# Minibinder mutations against a Natrinema Roadblock/LAMTOR2 protein

The target was a Roadblock/LAMTOR2 domain-containing protein from Natrinema, possibly a single domain of it. The site comprised an exposed strand edge and the helices and loops beside it.

Target sequence: MGTIENTSTFAEFDADAVLEKLREIAGGQILTVAEYDAETYNIMYMDDQMGHQLGDAVDIEELADRIHSDYRLDFTEKEMYEDVYSELGEVRAFAVFFEGNTIFRFVGETTGLYVSLTMDAPFNAVIEAVSDIIEDA

Starting 82-residue minibinder: SELLEKARRNAKELRELIERIDRGEKVKIKKIEPVVGRAGGKNYAIIVPIVGLSNVDQEILRRQLKDLLELVEELIEFLESR

Backbone model:
């Protein structure tokens, strides 16, 4: 399976500009970029090696559906943290570290951006650069 | 505040993990409390627990833990200055 590349279709922010910035900062460390909301997702980029390791297209779609079923709840979790920790202000991102990769979810009001990078990607630079682009929207 | 106390707990745990790596221990992280932080003069980022980092290069892990600690320390500084 080759590289997946699709343009943004529904994000509230300029997800195409985010992907371009990520290529500048992280280059070959980008594994997957997808826009999502509570109902659906659109895989904007998936690295060729990632697709090959995951198997055929059916397995990829099943994995993506399972991942989305967890992250579609991010918008509720964002509101919860903003209520519980009022001093925090707007929550803009969630992140998790797995063996082999780091996953960011940049969360707006109703749409978000899922970004998976290799473990040694420049964590703080990614957060700052992506947040700057999302905030300009 | 609850956020300041949470940020302080986050920082303490992250420092302890880094110190273990610096002592030469192979650190394996199964779960930590969610981390909160601040970067670029803005409040961010609720960082969900690290899971399954049992075979990660320790130098890479140390750098990531230090990056997280910087986000937390920026938040603490912000909250203490208010």

All structures and binding effects described here were computed, not measured. Each mutant was compared with the parent sequence, the best design at that point. Mutated residues belong to the binder, and their contact partners to the target.

## The binder's second strand and second helix

The first mutant combined Tyr44Arg, Ile46Phe and Leu61Gln. Tyr44 had rested against Arg92 and Ser131, and Ile46 against Tyr81, Leu88 and Val91, while Leu61 had no consistent partner. Binding was predicted to be much weaker. No reliable complex emerged, possibly because the hydrophobic fit at position 46 was disturbed.

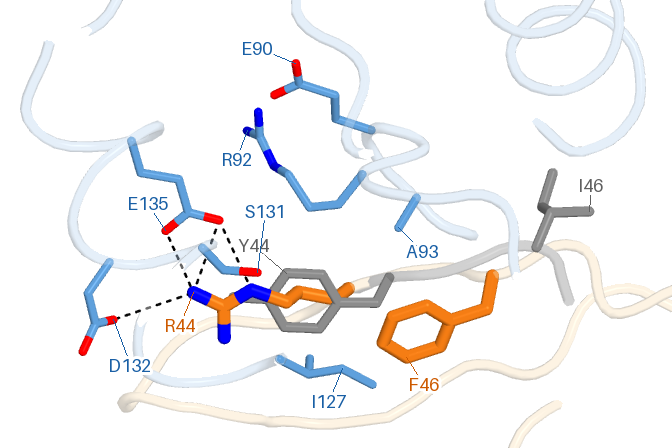
Tyr44Arg and Ile46Phe near Arg92, Ala93 and Ser131, with old side chains gray, new ones orange and target residues blue. Throughout, dashed lines are the polar contacts of just the one model drawn; some don't hold up in repeat predictions, and the text doesn't count them.

Next came Asn43Asp, Asp67Glu and Phe78Trp. Asn43 had grazed Leu88, Glu90 and Arg92, Asp67 had contacted Asn124, and Phe78 had lacked a steady contact. The modelled interface improved, and this mutant became the parent sequence. Glu67 hydrogen-bonded to the backbone of Phe123 and Asn124, and Trp78 reached Glu87. Either gain could have contributed.

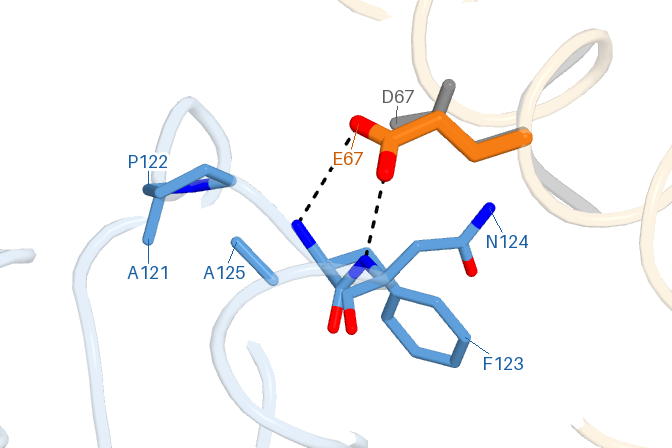
Asp67Glu beside Pro122, Phe123 and Asn124.

Leu53Met, Glu67Val and Leu71Phe altered Leu53, which lay across Phe97, Phe98 and Glu99, and the Glu67 and Leu71 side chains facing Phe123 and Asn124. The calculation strongly disfavored them. The binder shifted: Met53 retained only Glu99, Val67 met Phe97 and Phe123, and Phe71 moved to Ile127. Valine's side chain cannot hydrogen-bond, which may explain part of the loss.

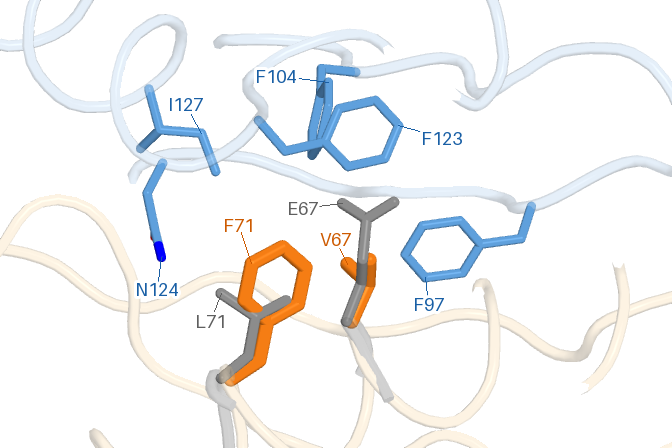
Glu67Val and Leu71Phe near Phe97, Phe123 and Ile127, with the old binder superposed on the new pose.

## The target's Leu88 region and Phe123 patch

Leu3Lys, Ala45Gln and Val48Met were tested together. Leu3 had nestled against Tyr85, Glu87 and Leu88, and Val48 against Ala95; Ala45 had touched Leu88 and paired its backbone with Glu90 and Arg92. The predicted effect was strongly negative, with no dependable binding mode. Polar side chains may have suited Leu88 poorly.

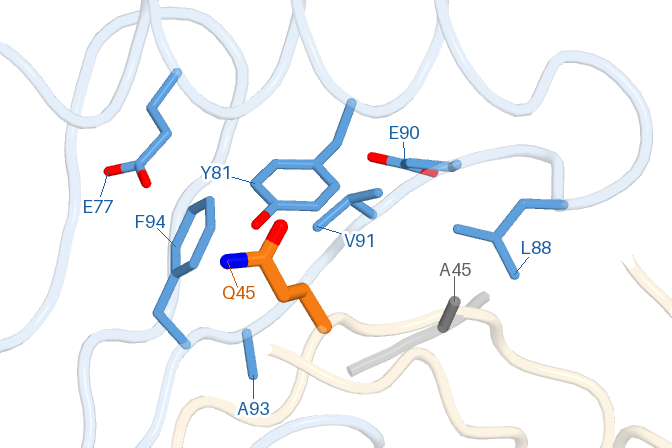
Ala45Gln near Tyr81, Leu88 and Val91, with the mutant superposed on the earlier pose.

Leu3Arg, Val48Phe and Glu67Trp again changed the contacts with the Tyr85 region, Ala95 and the Phe123 backbone. This mutant was predicted to bind far more weakly and could not be placed confidently. Added bulk at positions 48 and 67 may have crowded the interface.

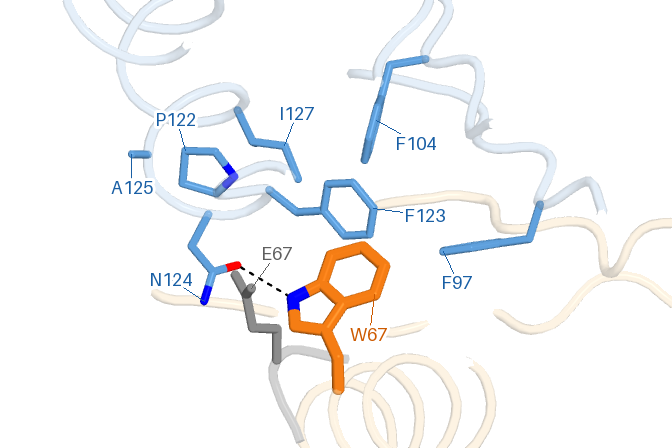
Glu67Trp near Phe97, Phe123 and Asn124.

Another mutant joined Ala45Gln, beside Leu88, with Glu67Asp, beside Asn124, and Leu68Val, where leucine had packed against Phe97 and Phe123. The modelled interface deteriorated sharply, leaving the pose uncertain. Glutamine may have been too large, or valine too short to reach the aromatic rings.

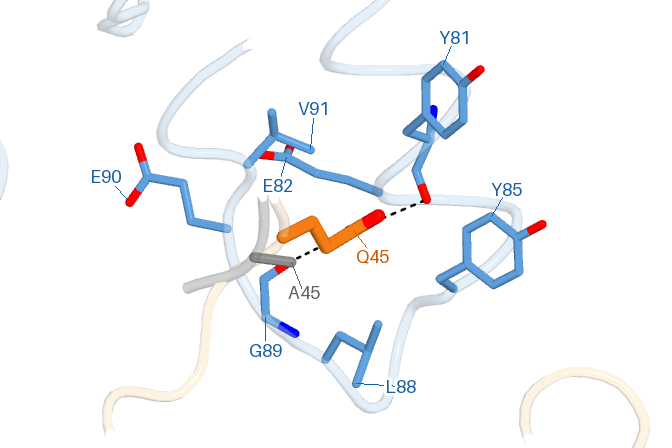
Ala45Gln near Tyr81, Tyr85 and Leu88.

Glu67Asp was then combined with Val35Ile and Trp78Glu. Val35 had no regular partner, whereas binder Trp78 had leaned on target Glu87. These mutations were expected to hurt considerably, and no credible complex formed. Repulsion between the new Glu78 and Glu87 was one possible cause.

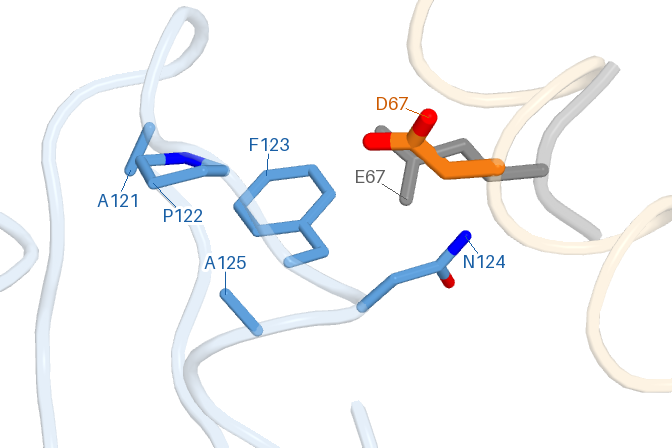
Glu67Asp beside Pro122, Phe123 and Asn124.

Arg38Asp and Ala45Leu both bordered Leu88, which Arg38 had only brushed and Ala45 had packed against. The pair was heavily disfavored by the calculation and gave no trustworthy pose. Leucine, like glutamine, may have been too big for position 45, although it too was never tested alone.

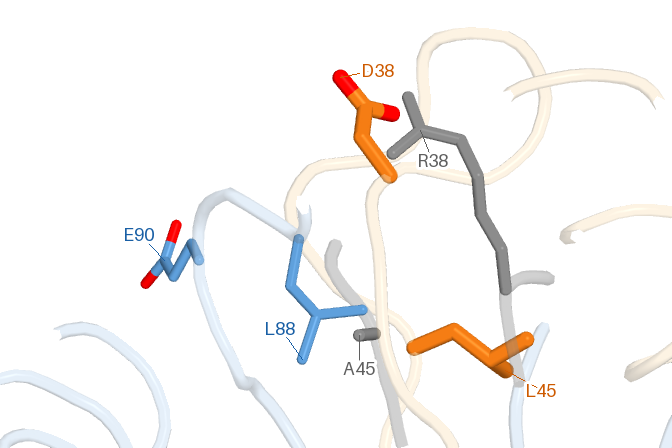
Ala45Leu and Arg38Asp near Leu88 and Glu90, with the mutant superposed on the earlier pose.

## The edge of the target's sheet

Ile47Val, Val51Ala and Ile60Leu were conservative substitutions. Ile47 had contacted Tyr81 and Phe94 while pairing with the Ala93 and Ala95 backbone, Val51 had skimmed Val96 and Phe97, and Ile60 had covered Met119 and Asp120. Predicted binding fell steeply. Without a reliable pose, the contacts offered no explanation.

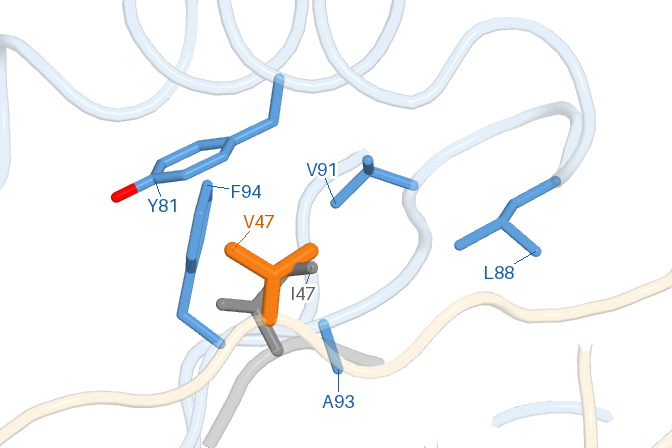
Ile47Val near Tyr81, Val91 and Phe94.

Pro49His and Val51Pro replaced residues that had made only glancing contact along Ala95, Val96 and Phe97. The mutant was predicted to bind much more tightly and became the parent sequence. His49 formed backbone hydrogen bonds with Ala95 and Phe97 and packed against Val96, while Pro51 settled on Val96 and Phe98. Proline lacks a backbone NH, so removing it from position 49 probably let the strand pairing extend. Proline at position 51 may have stiffened the following loop.

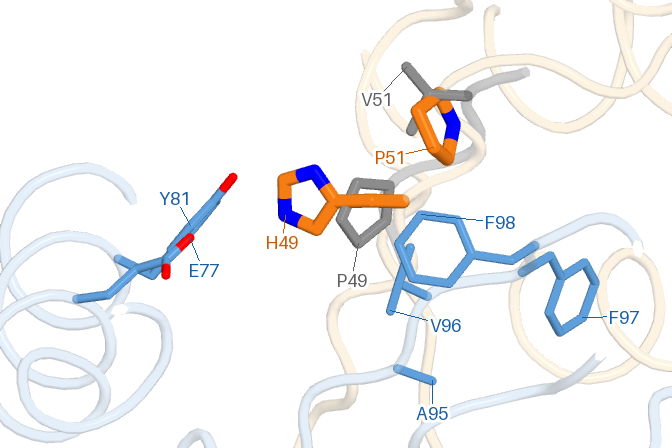
Pro49His and Val51Pro along Ala95, Val96, Phe97 and Phe98.

## The binder's helices and flanking loops

Leu3Gly was paired with Gln64Leu. Leu3 had covered Tyr85, Glu87 and Leu88, while Gln64 had touched Phe97 and hydrogen-bonded to the Met119 backbone. The predicted effect was negative. Gly3 made only a backbone hydrogen bond to Glu87, and Leu64 packed against Phe97 and Met119 without a polar bond. That packing apparently did not repay the losses.

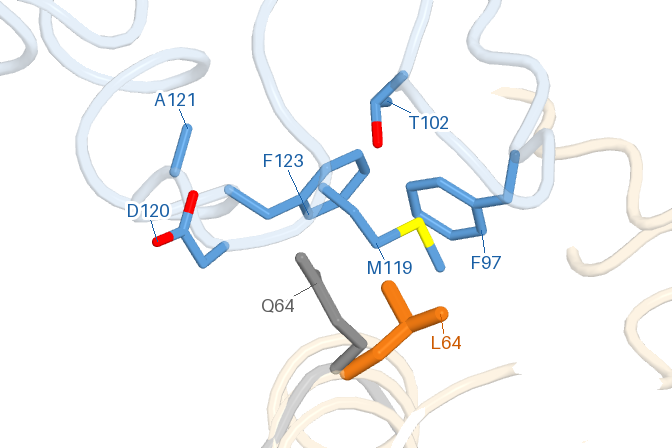
Gln64Leu near Phe97, Met119 and Ala121.

Leu68Tyr and Glu70Thr changed a leucine resting on Phe97 and Phe123 and a glutamate hydrogen-bonded to Asn124. Much weaker binding was predicted, with no well-defined complex. Tyrosine may have overfilled a space suited to leucine, and threonine may have fallen short of Asn124.

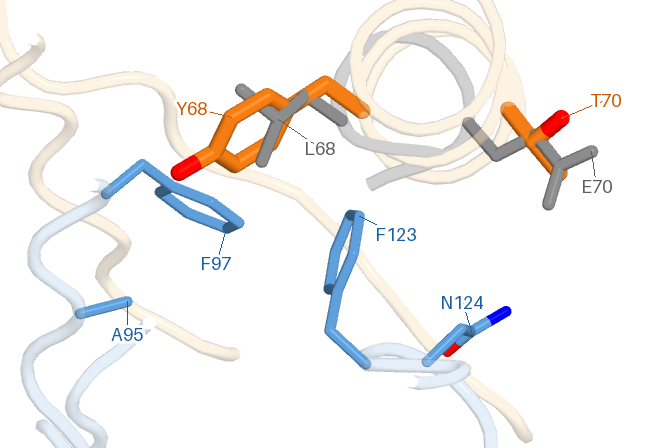
Leu68Tyr and Glu70Thr near Phe97, Phe123 and Asn124.

In the mutant carrying Arg63Tyr, Glu67Tyr and Leu79His, the original residues had respectively grazed Asp120, bonded to Phe123 and Asn124, and touched Glu87. The calculation disfavored it by a wide margin and found no convincing pose. An aromatic ring at position 67 was probably a poor substitute for a carboxylate facing backbone amides.

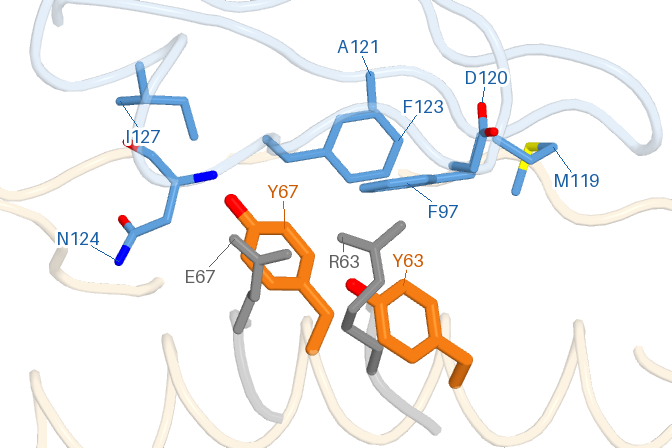
Glu67Tyr and Arg63Tyr near Asp120, Phe123 and Asn124.

Ile47Met, Ile50Tyr and Ile60Ala replaced isoleucines lying against Tyr81 and Phe94, against Phe97, and against Met119 and Asp120, respectively. The modelled interface deteriorated badly, and the binder's position became uncertain. Isoleucine's branched shape may have mattered, though no single position could be blamed.

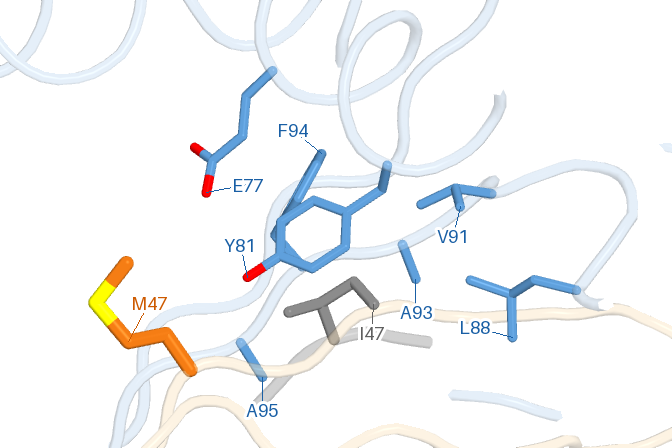
Ile47Met near Tyr81 and Phe94, with the mutant superposed on the earlier pose.

Ala39Val and Leu53Val affected loops where Ala39 had just reached Ile127 and Leu53 had spanned Phe97, Phe98 and Glu99. Together they were expected to hurt binding. Val39 packed against Ile127 and Glu128, but Val53 kept only Phe97, suggesting that the lost coverage outweighed the gain.

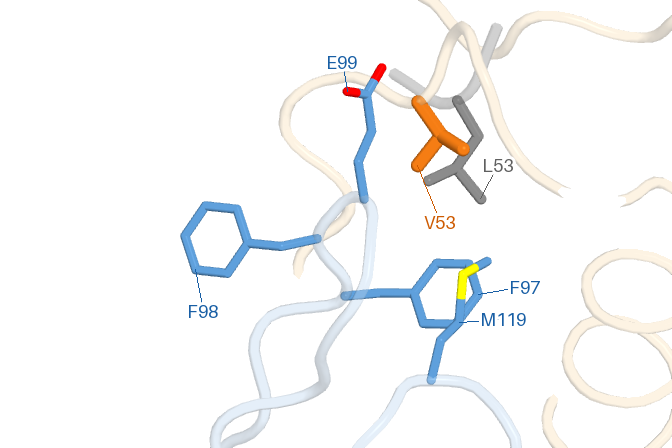
Leu53Val beside Phe97, Phe98 and Glu99.

Lys42Arg, Ser54Glu and Glu67Asp changed a salt bridge to Asp132, hydrogen bonds to Glu99, and the bonds to Phe123 and Asn124, respectively. The predicted effect was positive, and the mutations were kept. Arg42 bridged both Asp132 and Glu135 and packed against Ser131, Glu54 retained a backbone bond to Glu99, and Asp67 preserved glutamate's contacts. Arginine's broad charged group plausibly drove the gain. Glu67Asp was evidently tolerated here, so its earlier companions were the likelier causes of those losses.

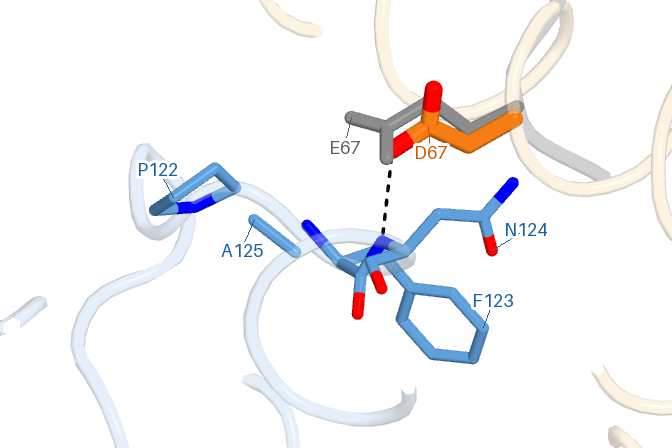
Glu67Asp beside Pro122, Phe123 and Asn124.

## The complete interface

That mutant was the best overall, with a confidently modelled interface and much tighter predicted binding than the starting design. It carried Lys42Arg, Asn43Asp, Pro49His, Val51Pro, Ser54Glu and Phe78Trp, with position 67 back at aspartate.

Final sequence: SELLEKARRNAKELRELIERIDRGEKVKIKKIEPVVGRAGGRDYAIIVHIPGLENVDQEILRRQLKDLLELVEELIEWLESR

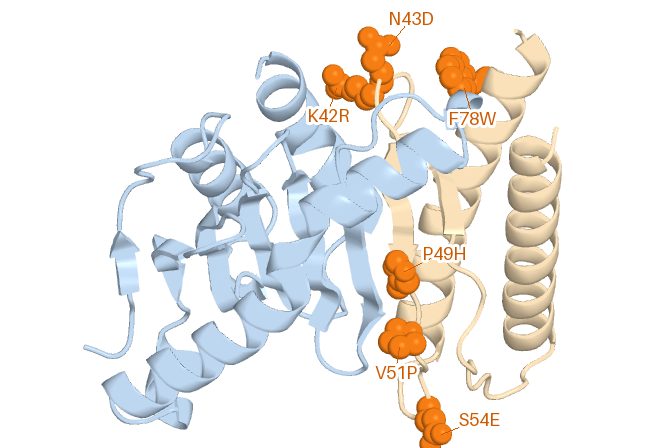
The final complex, with the target pale blue, the binder pale orange and side chains differing from the start as orange spheres.

The predictions favored a binder strand pairing with the target backbone from Glu90 to Phe97, with a small residue at binder position 45, a backbone NH at 49 and proline at 51. They favored aliphatic side chains at binder positions 3, 46, 47, 48, 53, 60, 68 and 71, covering the target's Tyr81, Leu88, Phe97, Met119 and Phe123 surfaces. The preferred polar binder residues were Gln64 near the Met119 backbone, Asp or Glu at 67 near Phe123 and Asn124, and Arg42 facing Asp132 and Glu135.

The calculations argued against enlarging binder positions 45 or 48, shortening Leu53, placing charge or glycine at 3, and putting valine or aromatic rings at 67 or 68. Because every mutant combined mutations, these individual preferences remained inferences.